# Mutations in a minibinder against methylated-DNA--[protein]-cysteine S-methyltransferase

The target was methylated-DNA--[protein]-cysteine S-methyltransferase from Alphaproteobacteria.

Target sequence: MTSGALEAGLDSPLGPLCLVASAGAPVALDWRKTSRRDADPALRVGLAWLAAYFARSPLPAQPSLAPSGPSYCQAVWQVMQQIPYGRTLSYGTVARRLALDPRVVGQACGANPLPLLVPCHRIVGADGLGGYSGAGGVAAKRFLLRHEGALPPDLFA

Starting minibinder sequence: SEHVSPVELYLMNFRVMERAEEGELDPEEARRIISLLDRAKKENDDEFDRSQFERQMKALREALAQ

This is the structural model for those sequences.
Amino acid sequence: MTSGALEAGLDSPLGPLCLVASAGAPVALDWRKTSRRDADPALRVGLAWLAAYFARSPLPAQPSLAPSGPSYCQAVWQVMQQIPYGRTLSYGTVARRLALDPRVVGQACGANPLPLLVPCHRIVGADGLGGYSGAGGVAAKRFLLRHEGALPPDLFA
Amino acid sequence: SEHVSPVELYLMNFRVMERAEEGELDPEEARRIISLLDRAKKENDDEFDRSQFERQMKALREALAQ
């Protein structure tokens, strides 16, 4: 946690979430409960977006995001943000178009500090979902993709 | 002073490849642009004209916005 960082929480179907902002922008989303309710415009806008996302309400504008990482991660994270709701790209397609090794794309997915807001769940393997570093692992990724209509509903869940 | 950032080089590569794969950009032109982007990524290329590159990138940004 950087000095001067602000945070506030939200409950979700995937468990408690904690959004962290610094210098007027979200920098991390953690899979944990927090009792803090810091007043900050970026937290307010980001939490409103997250609430609308899980409610399947019309999505408001996101705040500008400030994830930290090397240039190749920043590029992968920006590609993620361009994948429309309910759509996916394969690791191979992203890697080919960015001129990166597919393993490097996977590493960038795992290093994503702002899951949901930076939708790493929308990058999938050719033969399956691939990994997910969020709470609940691949099950959470499957939930998110079904939530968006990118996979058929699970009749037994 | 200002040049295309490393992040923007990756993203331009993505958009050029995407358009070529979708048939919206001639494959030969795509290869030429990709080669230019690759040269821009290489540090210490004394023959690389940064001013000309930045002008070409302004035109490319406009074309990719369509």

All structures and outcomes described here were predicted computationally, and none was verified by measurement.

## L11->M

The first mutation, L11->M, replaced a leucine on binder helix 1 that rested against target A75 and Q78. Assessed against the target, the mutant showed essentially no change in predicted affinity. Methionine kept both contacts and also reached target V79, suggesting that this helical surface accepted either hydrophobic side chain without rewarding the extra reach. The starting design remained the incumbent, the best design so far.

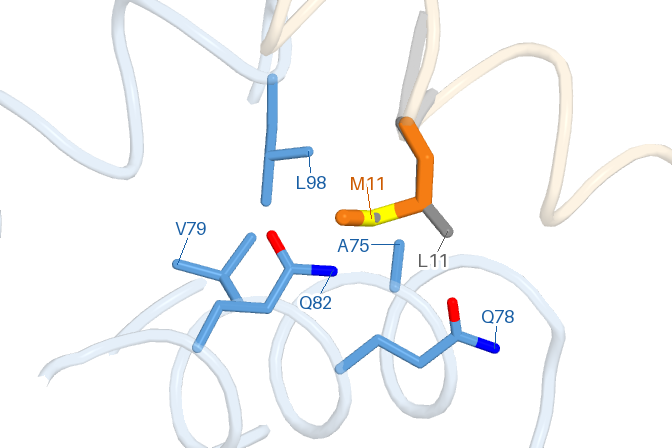
Binder L11->M beside target A75, Q78 and V79, with the old side chain in gray, the new one in orange and target residues in blue. Throughout, dashed lines are the polar contacts of just the one model drawn; the text follows the consensus of the predictions, so the two can differ.

## E21->Q

E21->Q neutralized a helix 1 glutamate that formed salt bridges with target R96 and R97. Relative to the incumbent, this mutant was predicted to be a far weaker binder. It could not be placed reliably on the target. Because glutamine is close to glutamate in size, the likely cause was the loss of negative charge beside the arginines.

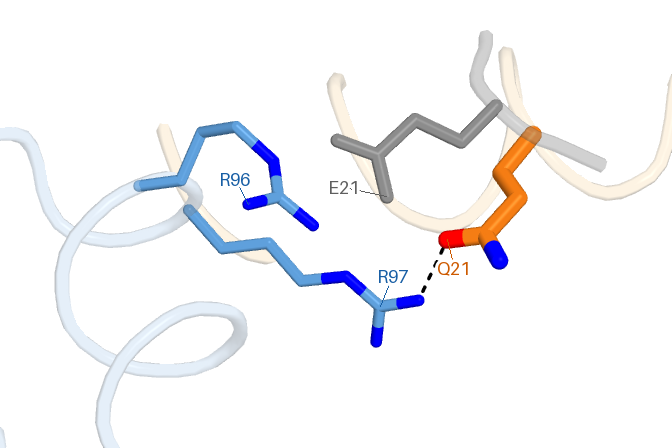
Binder E21->Q beside target R96 and R97.

## Y10->I and E18->Q

Y10->I replaced a helix 1 tyrosine lying among target S71, Y72, A75, L98 and L100, while E18->Q neutralized another salt-bridge partner of target R97. The double mutant was expected to bind much less strongly, and no dependable arrangement of the complex emerged. Losing the broad ring, the charge or both could have been responsible.

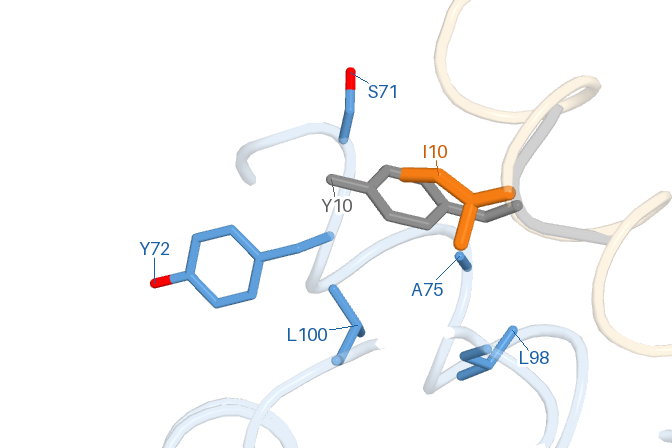
Binder Y10->I among target S71, Y72, A75, L98 and L100.

## E21->D and F48->Q

E21->D shortened the acid facing target R96 and R97, and F48->Q replaced a phenylalanine on binder helix 3 that had no persistent target contact. With these mutations, predicted binding improved, and the mutant became the incumbent.

Aspartate preserved both salt bridges, consistent with charge mattering more than length at this position. Binder Q48 made no lasting contact either. The contacts therefore did not explain the gain, and neither mutation could be credited alone.

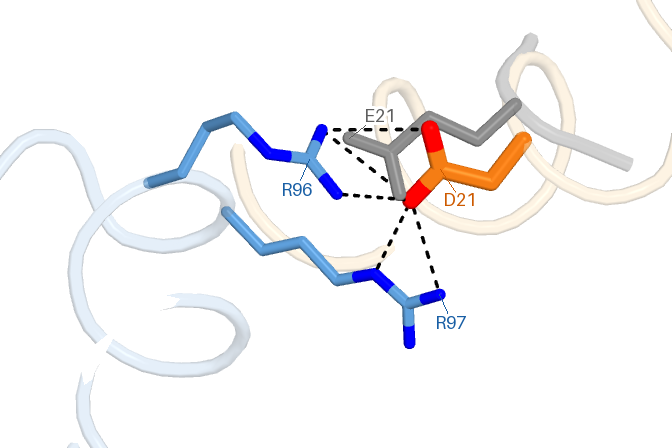
Binder E21->D beside target R96 and R97.

## V7->A and Y10->L

V7->A trimmed a helix 1 valine that had touched target S71, Q74 and A75 in the starting design, and Y10->L replaced the ring a turn away. The modelled result was a large loss in affinity, with no credible binding position. Leucine may have been unable to span the surface covered by tyrosine, although the smaller residue at position 7 could also have contributed.

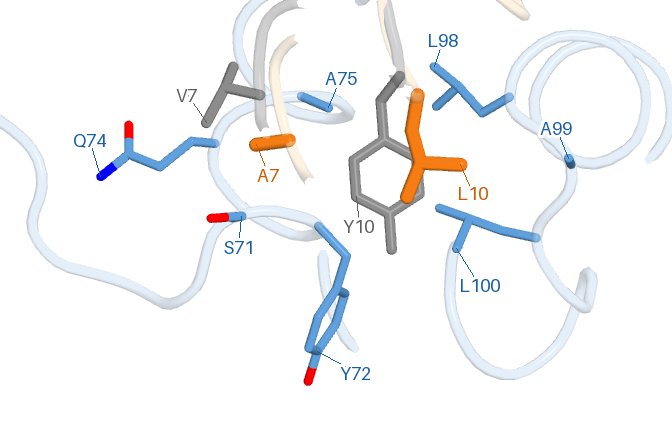
Binder V7->A and Y10->L, superimposed on the earlier design's pose, near target S71, Y72, Q74, A75 and L100.

## Y10->E

Y10->E changed only the tyrosine lying between the target helix bearing Y72 and the stretch around target L100. The mutant was computed to be a much weaker binder than the incumbent, and its placement was uncertain. A carboxylate was probably a poor substitute for a ring here, since burying a charge among largely nonpolar groups sacrifices its favorable interactions with water.

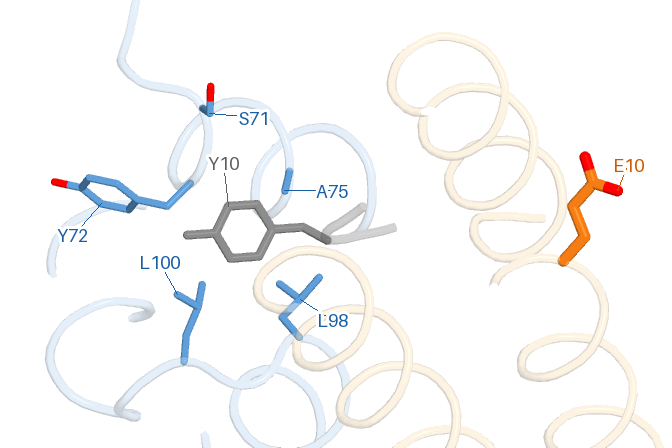
Binder Y10->E, overlaid on the earlier design's pose, among target S71, Y72, A75, L98 and L100.

## N13->V

N13->V replaced a helix 1 asparagine that was hydrogen-bonded to the backbone of target R97. The mutant was predicted to bind more strongly and became the incumbent, carrying E21->D and F48->Q with it.

Valine only grazed target R97, L98 and A99, but binder helix 3 gained contacts: Q48 with target Y72, Q52 with target L100, and R55 with target A99. Meanwhile, binder Y10 lost touch with target L98, and binder D21 no longer lay against target R97, though their salt bridge persisted. The benefit may thus have come from a small repositioning that engaged helix 3.

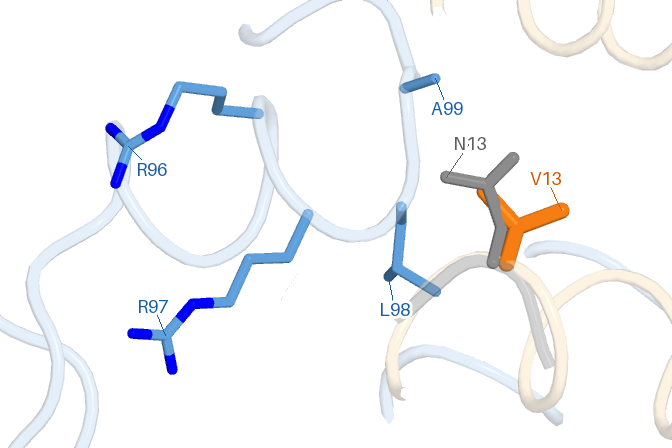
Binder N13->V beside target R96, R97, L98 and A99.

## V7->Y and V13->M

V7->Y enlarged the valine now touching target S71 and Q74, and V13->M lengthened the one skimming target R97 to A99. With both mutations, modelled binding weakened sharply, and no trustworthy complex was obtained. Either larger side chain might have crowded the target and prevented helix 1 from seating.

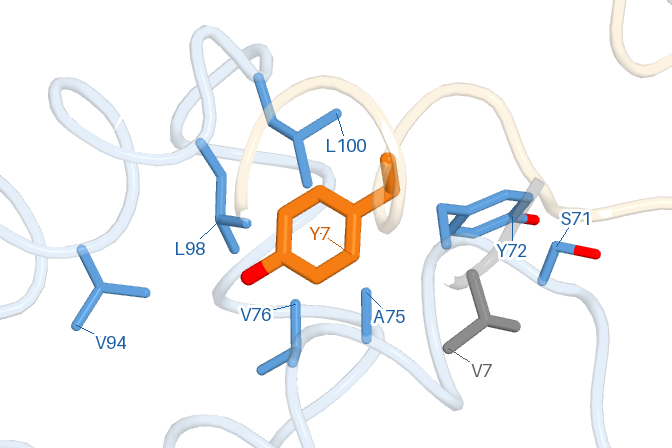
Binder V7->Y, superimposed on the earlier design's pose, near target S71, Y72, A75, L98 and L100.

## V7->A and F14->L

V7->A was combined with F14->L, which replaced a helix 1 phenylalanine that contacted target V79, R97 and L98 and shared a main-chain hydrogen bond with R97. The prediction for this mutant was a large loss in affinity.

Binder L14 retained contact with target R97 and L98 but lost V79 and the hydrogen bond, while binder A7 merely brushed target S71. Binder M17 and E18 also separated from target R97. New helix 3 contacts with target D101, V104 and Q107 did not compensate. Helix 1 appeared to have loosened, through either mutation or both.

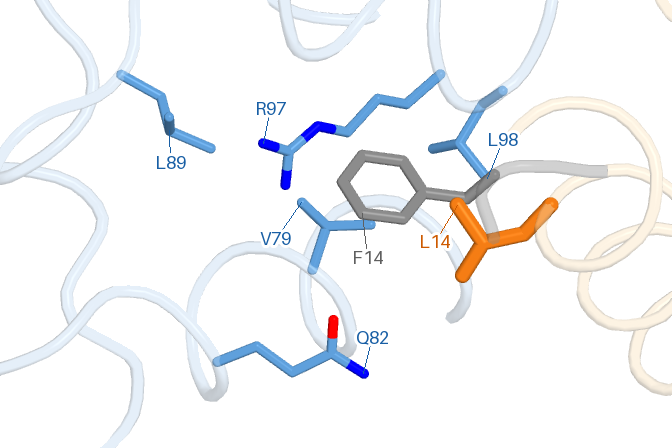
Binder F14->L among target V79, Q82, L89, R97 and L98.

## Y10->E and E18->R

Y10->E put an acid in place of the ring touching target S71, Y72, A75 and L100, and E18->R reversed a charge paired with target R97. Compared with the incumbent, the mutant was expected to be a far weaker binder. No binding geometry could be assigned with confidence. Repulsion between the arginines was plausible, but Y10->E alone had already been very damaging in an earlier design.

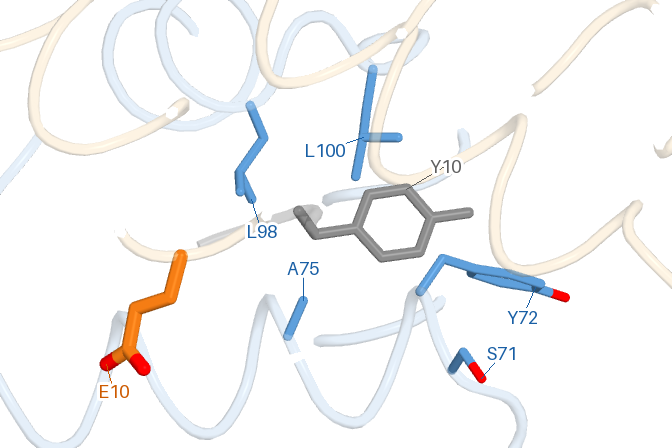
Binder Y10->E, laid over the earlier design's pose, with target S71, Y72, A75, L98 and L100.

## V7->H and Q56->F

V7->H altered the residue beside target S71 and Q74. Q56->F replaced a helix 3 glutamine that touched target A99 and hydrogen-bonded to the backbone of target L98. The mutant was predicted to bind much less strongly.

Histidine kept the valine's partners, and phenylalanine lay against target L98 and A99 without the hydrogen bond. Binder Q52 formed bonds to that backbone instead, but binder F14 lost its main-chain bond, and binder Y10 and R55 lost packing against target L100 and A99, respectively. The disturbance seemed to spread across the interface, although its source could not be isolated.

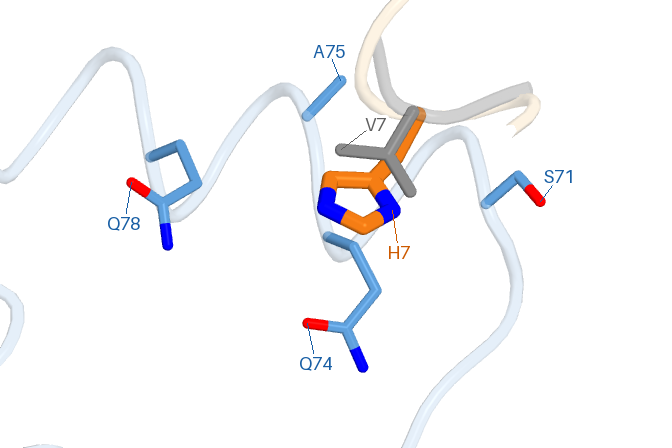
Binder V7->H beside target S71, Q74, A75 and Q78.

## F14->D

F14->D exchanged the ring lying against target V79, R97 and L98 for a short acid. With this mutation, computed binding weakened greatly. Aspartate formed a salt bridge with target R97, but binder D21 lost its own bridge to that arginine, and the main-chain bond and contact with target V79 disappeared. The new acid apparently displaced an existing partner while giving up hydrophobic burial.

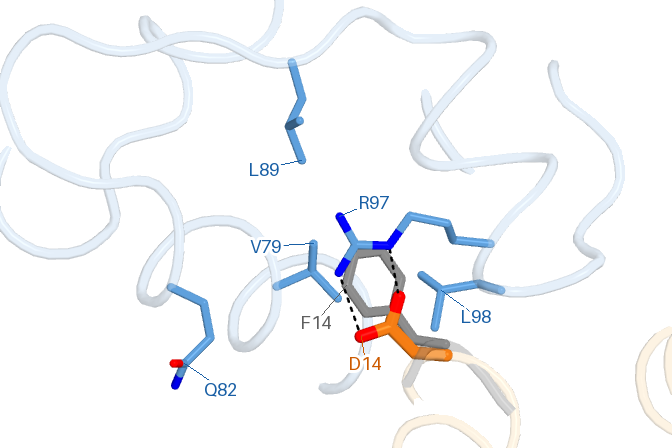
Binder F14->D among target V79, Q82, L89, R97 and L98.

## R55->T

R55->T shortened a helix 3 arginine that ran along the target loop from A99 to D101 and hydrogen-bonded to the A99 backbone. The mutant showed no appreciable change in predicted affinity, and the incumbent was retained. Threonine scarcely reached target A99, while binder V13 settled against target L98. Either the arginine contributed little, or the closer valine contact offset its removal.

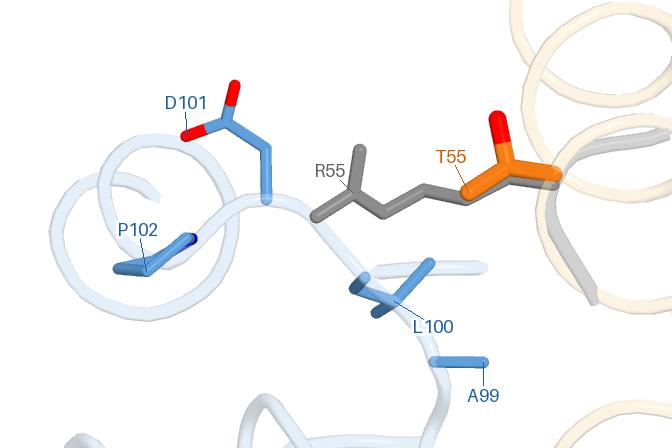
Binder R55->T beside target A99, L100, D101 and P102.

## F14->K

F14->K placed a flexible, positively charged side chain where the ring had met target V79, R97 and L98. This mutant was modelled as a far weaker binder than the incumbent and had no well-defined position on the target. Repulsion from target R97 may have contributed, but the poor showing of both charges pointed to the loss of the hydrophobic ring as the shared cause.

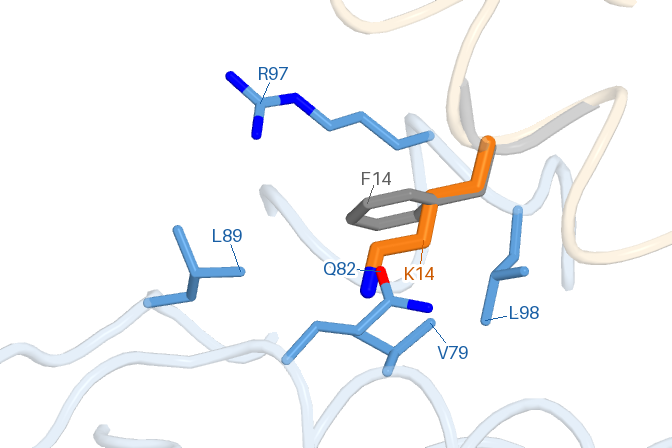
Binder F14->K, overlaid on the earlier design's pose, among target V79, Q82, L89, R97 and L98.

## V13->A

V13->A reduced the valine that lightly touched target R97, L98 and A99. The mutant was expected to bind far less strongly. Alanine only brushed target R97, and although binder D21 again lay against that arginine, the helix 3 contacts gained with N13->V were lost. This reversal suggested that valine's bulk, beyond the mere removal of asparagine, helped set the binder's orientation.

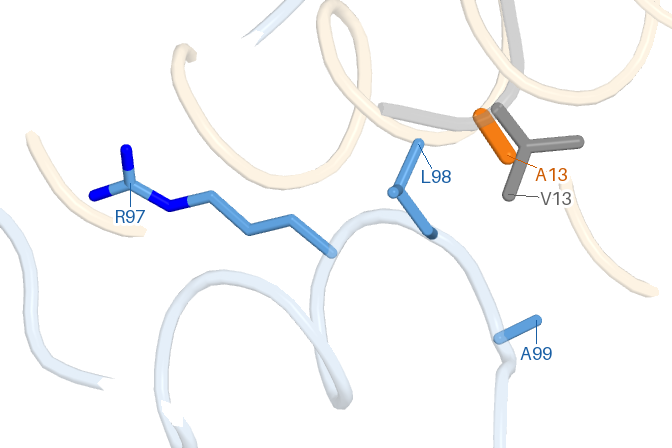
Binder V13->A beside target R97, L98 and A99.

## L11->G

L11->G removed the side chain resting on target A75 and Q78. With glycine there, predicted binding weakened severely. The position no longer held any stable contact, and binder Y10 parted from target L100. Since methionine had been tolerated, the site probably required hydrophobic bulk more than an exact shape. Glycine may also have destabilized the helix.

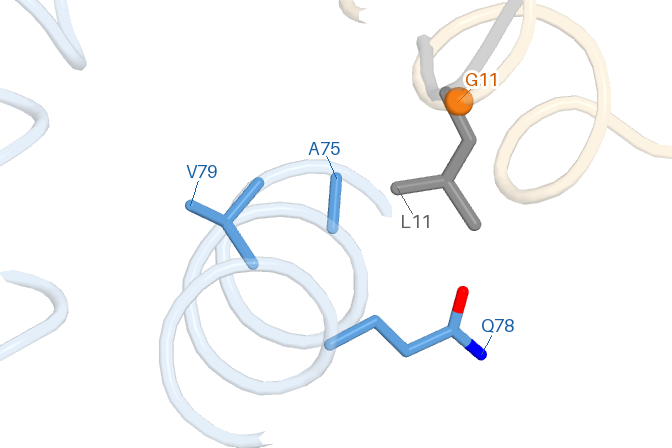
Binder L11->G beside target A75, Q78 and V79.

## V7->A and Y10->F

V7->A shortened the valine beside target S71 and Q74, while Y10->F removed the hydroxyl from the ring touching target S71, Y72, A75 and L100. The computed outcome was a loss in affinity, though a less severe one than for the other position 10 mutants.

Alanine kept only target Q74, phenylalanine kept all but target L100, and binder R55 lost packing against target A99 and L100. The ring seemed to preserve much of the fit, but the hydroxyl's contribution could not be separated from the valine's.

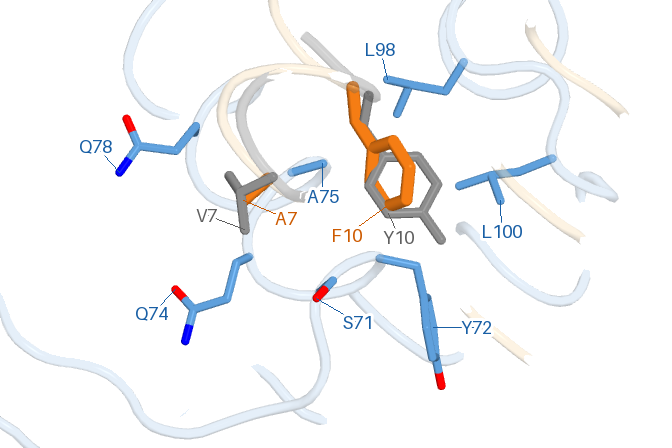
Binder V7->A and Y10->F near target S71, Y72, Q74, A75 and L100.

## Q52->N

Q52->N shortened a helix 3 amide that touched target L100. The mutant was predicted to be a stronger binder than the incumbent and replaced it. Asparagine kept the same contact, and binder V13 now rested against target L98. The shorter side chain may have allowed a closer fit, although the same valine contact had accompanied R55->T without a gain.

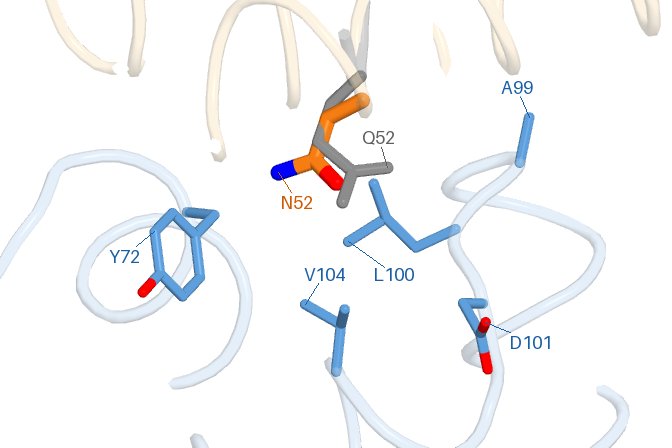
Binder Q52->N near target Y72, A99, L100, D101 and V104.

## The resulting design and the target's preferences

The best design overall combined N13->V, E21->D, F48->Q and Q52->N. It was predicted to bind far better than the starting design, through a confidently modelled interface.

Final sequence: SEHVSPVELYLMVFRVMERADEGELDPEEARRIISLLDRAKKENDDEQDRSNFERQMKALREALAQ

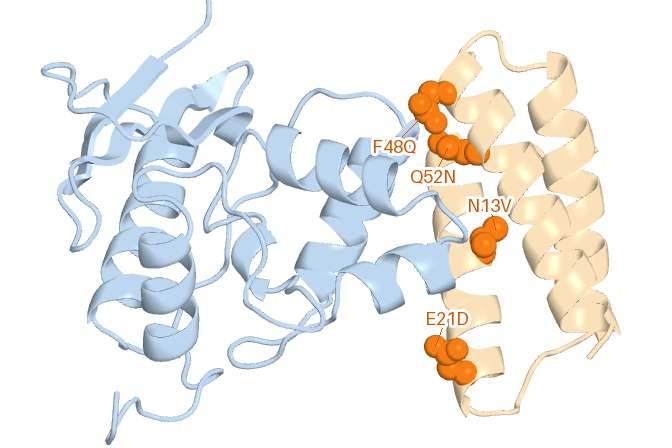
The whole final complex, with the target in pale blue, the binder in pale orange and side chains that differ from the start as orange spheres.

The predictions favored a binder whose helix 1 presented a hydrophobic face: tyrosine at position 10 between target Y72 and L100, leucine or methionine at 11 against target A75 and Q78, and phenylalanine at 14 against target V79, R97 and L98. Valine was preferred to asparagine or alanine at 13. Target R96 and R97 called for an acid at binder position 21. Binder V7, E18 and Q56 were also retained, although none was mutated alone, and binder M17 went untested.

Helix 3 supported the interface with amide side chains: Q48 against target Y72, the shorter N52 against target L100, and Q56 bonded to the target backbone. Position 55 tolerated arginine or threonine. The predictions disfavored charged residues in place of the rings at 10 and 14, very small residues at 11 and 13, and loss of the negative charge at 21.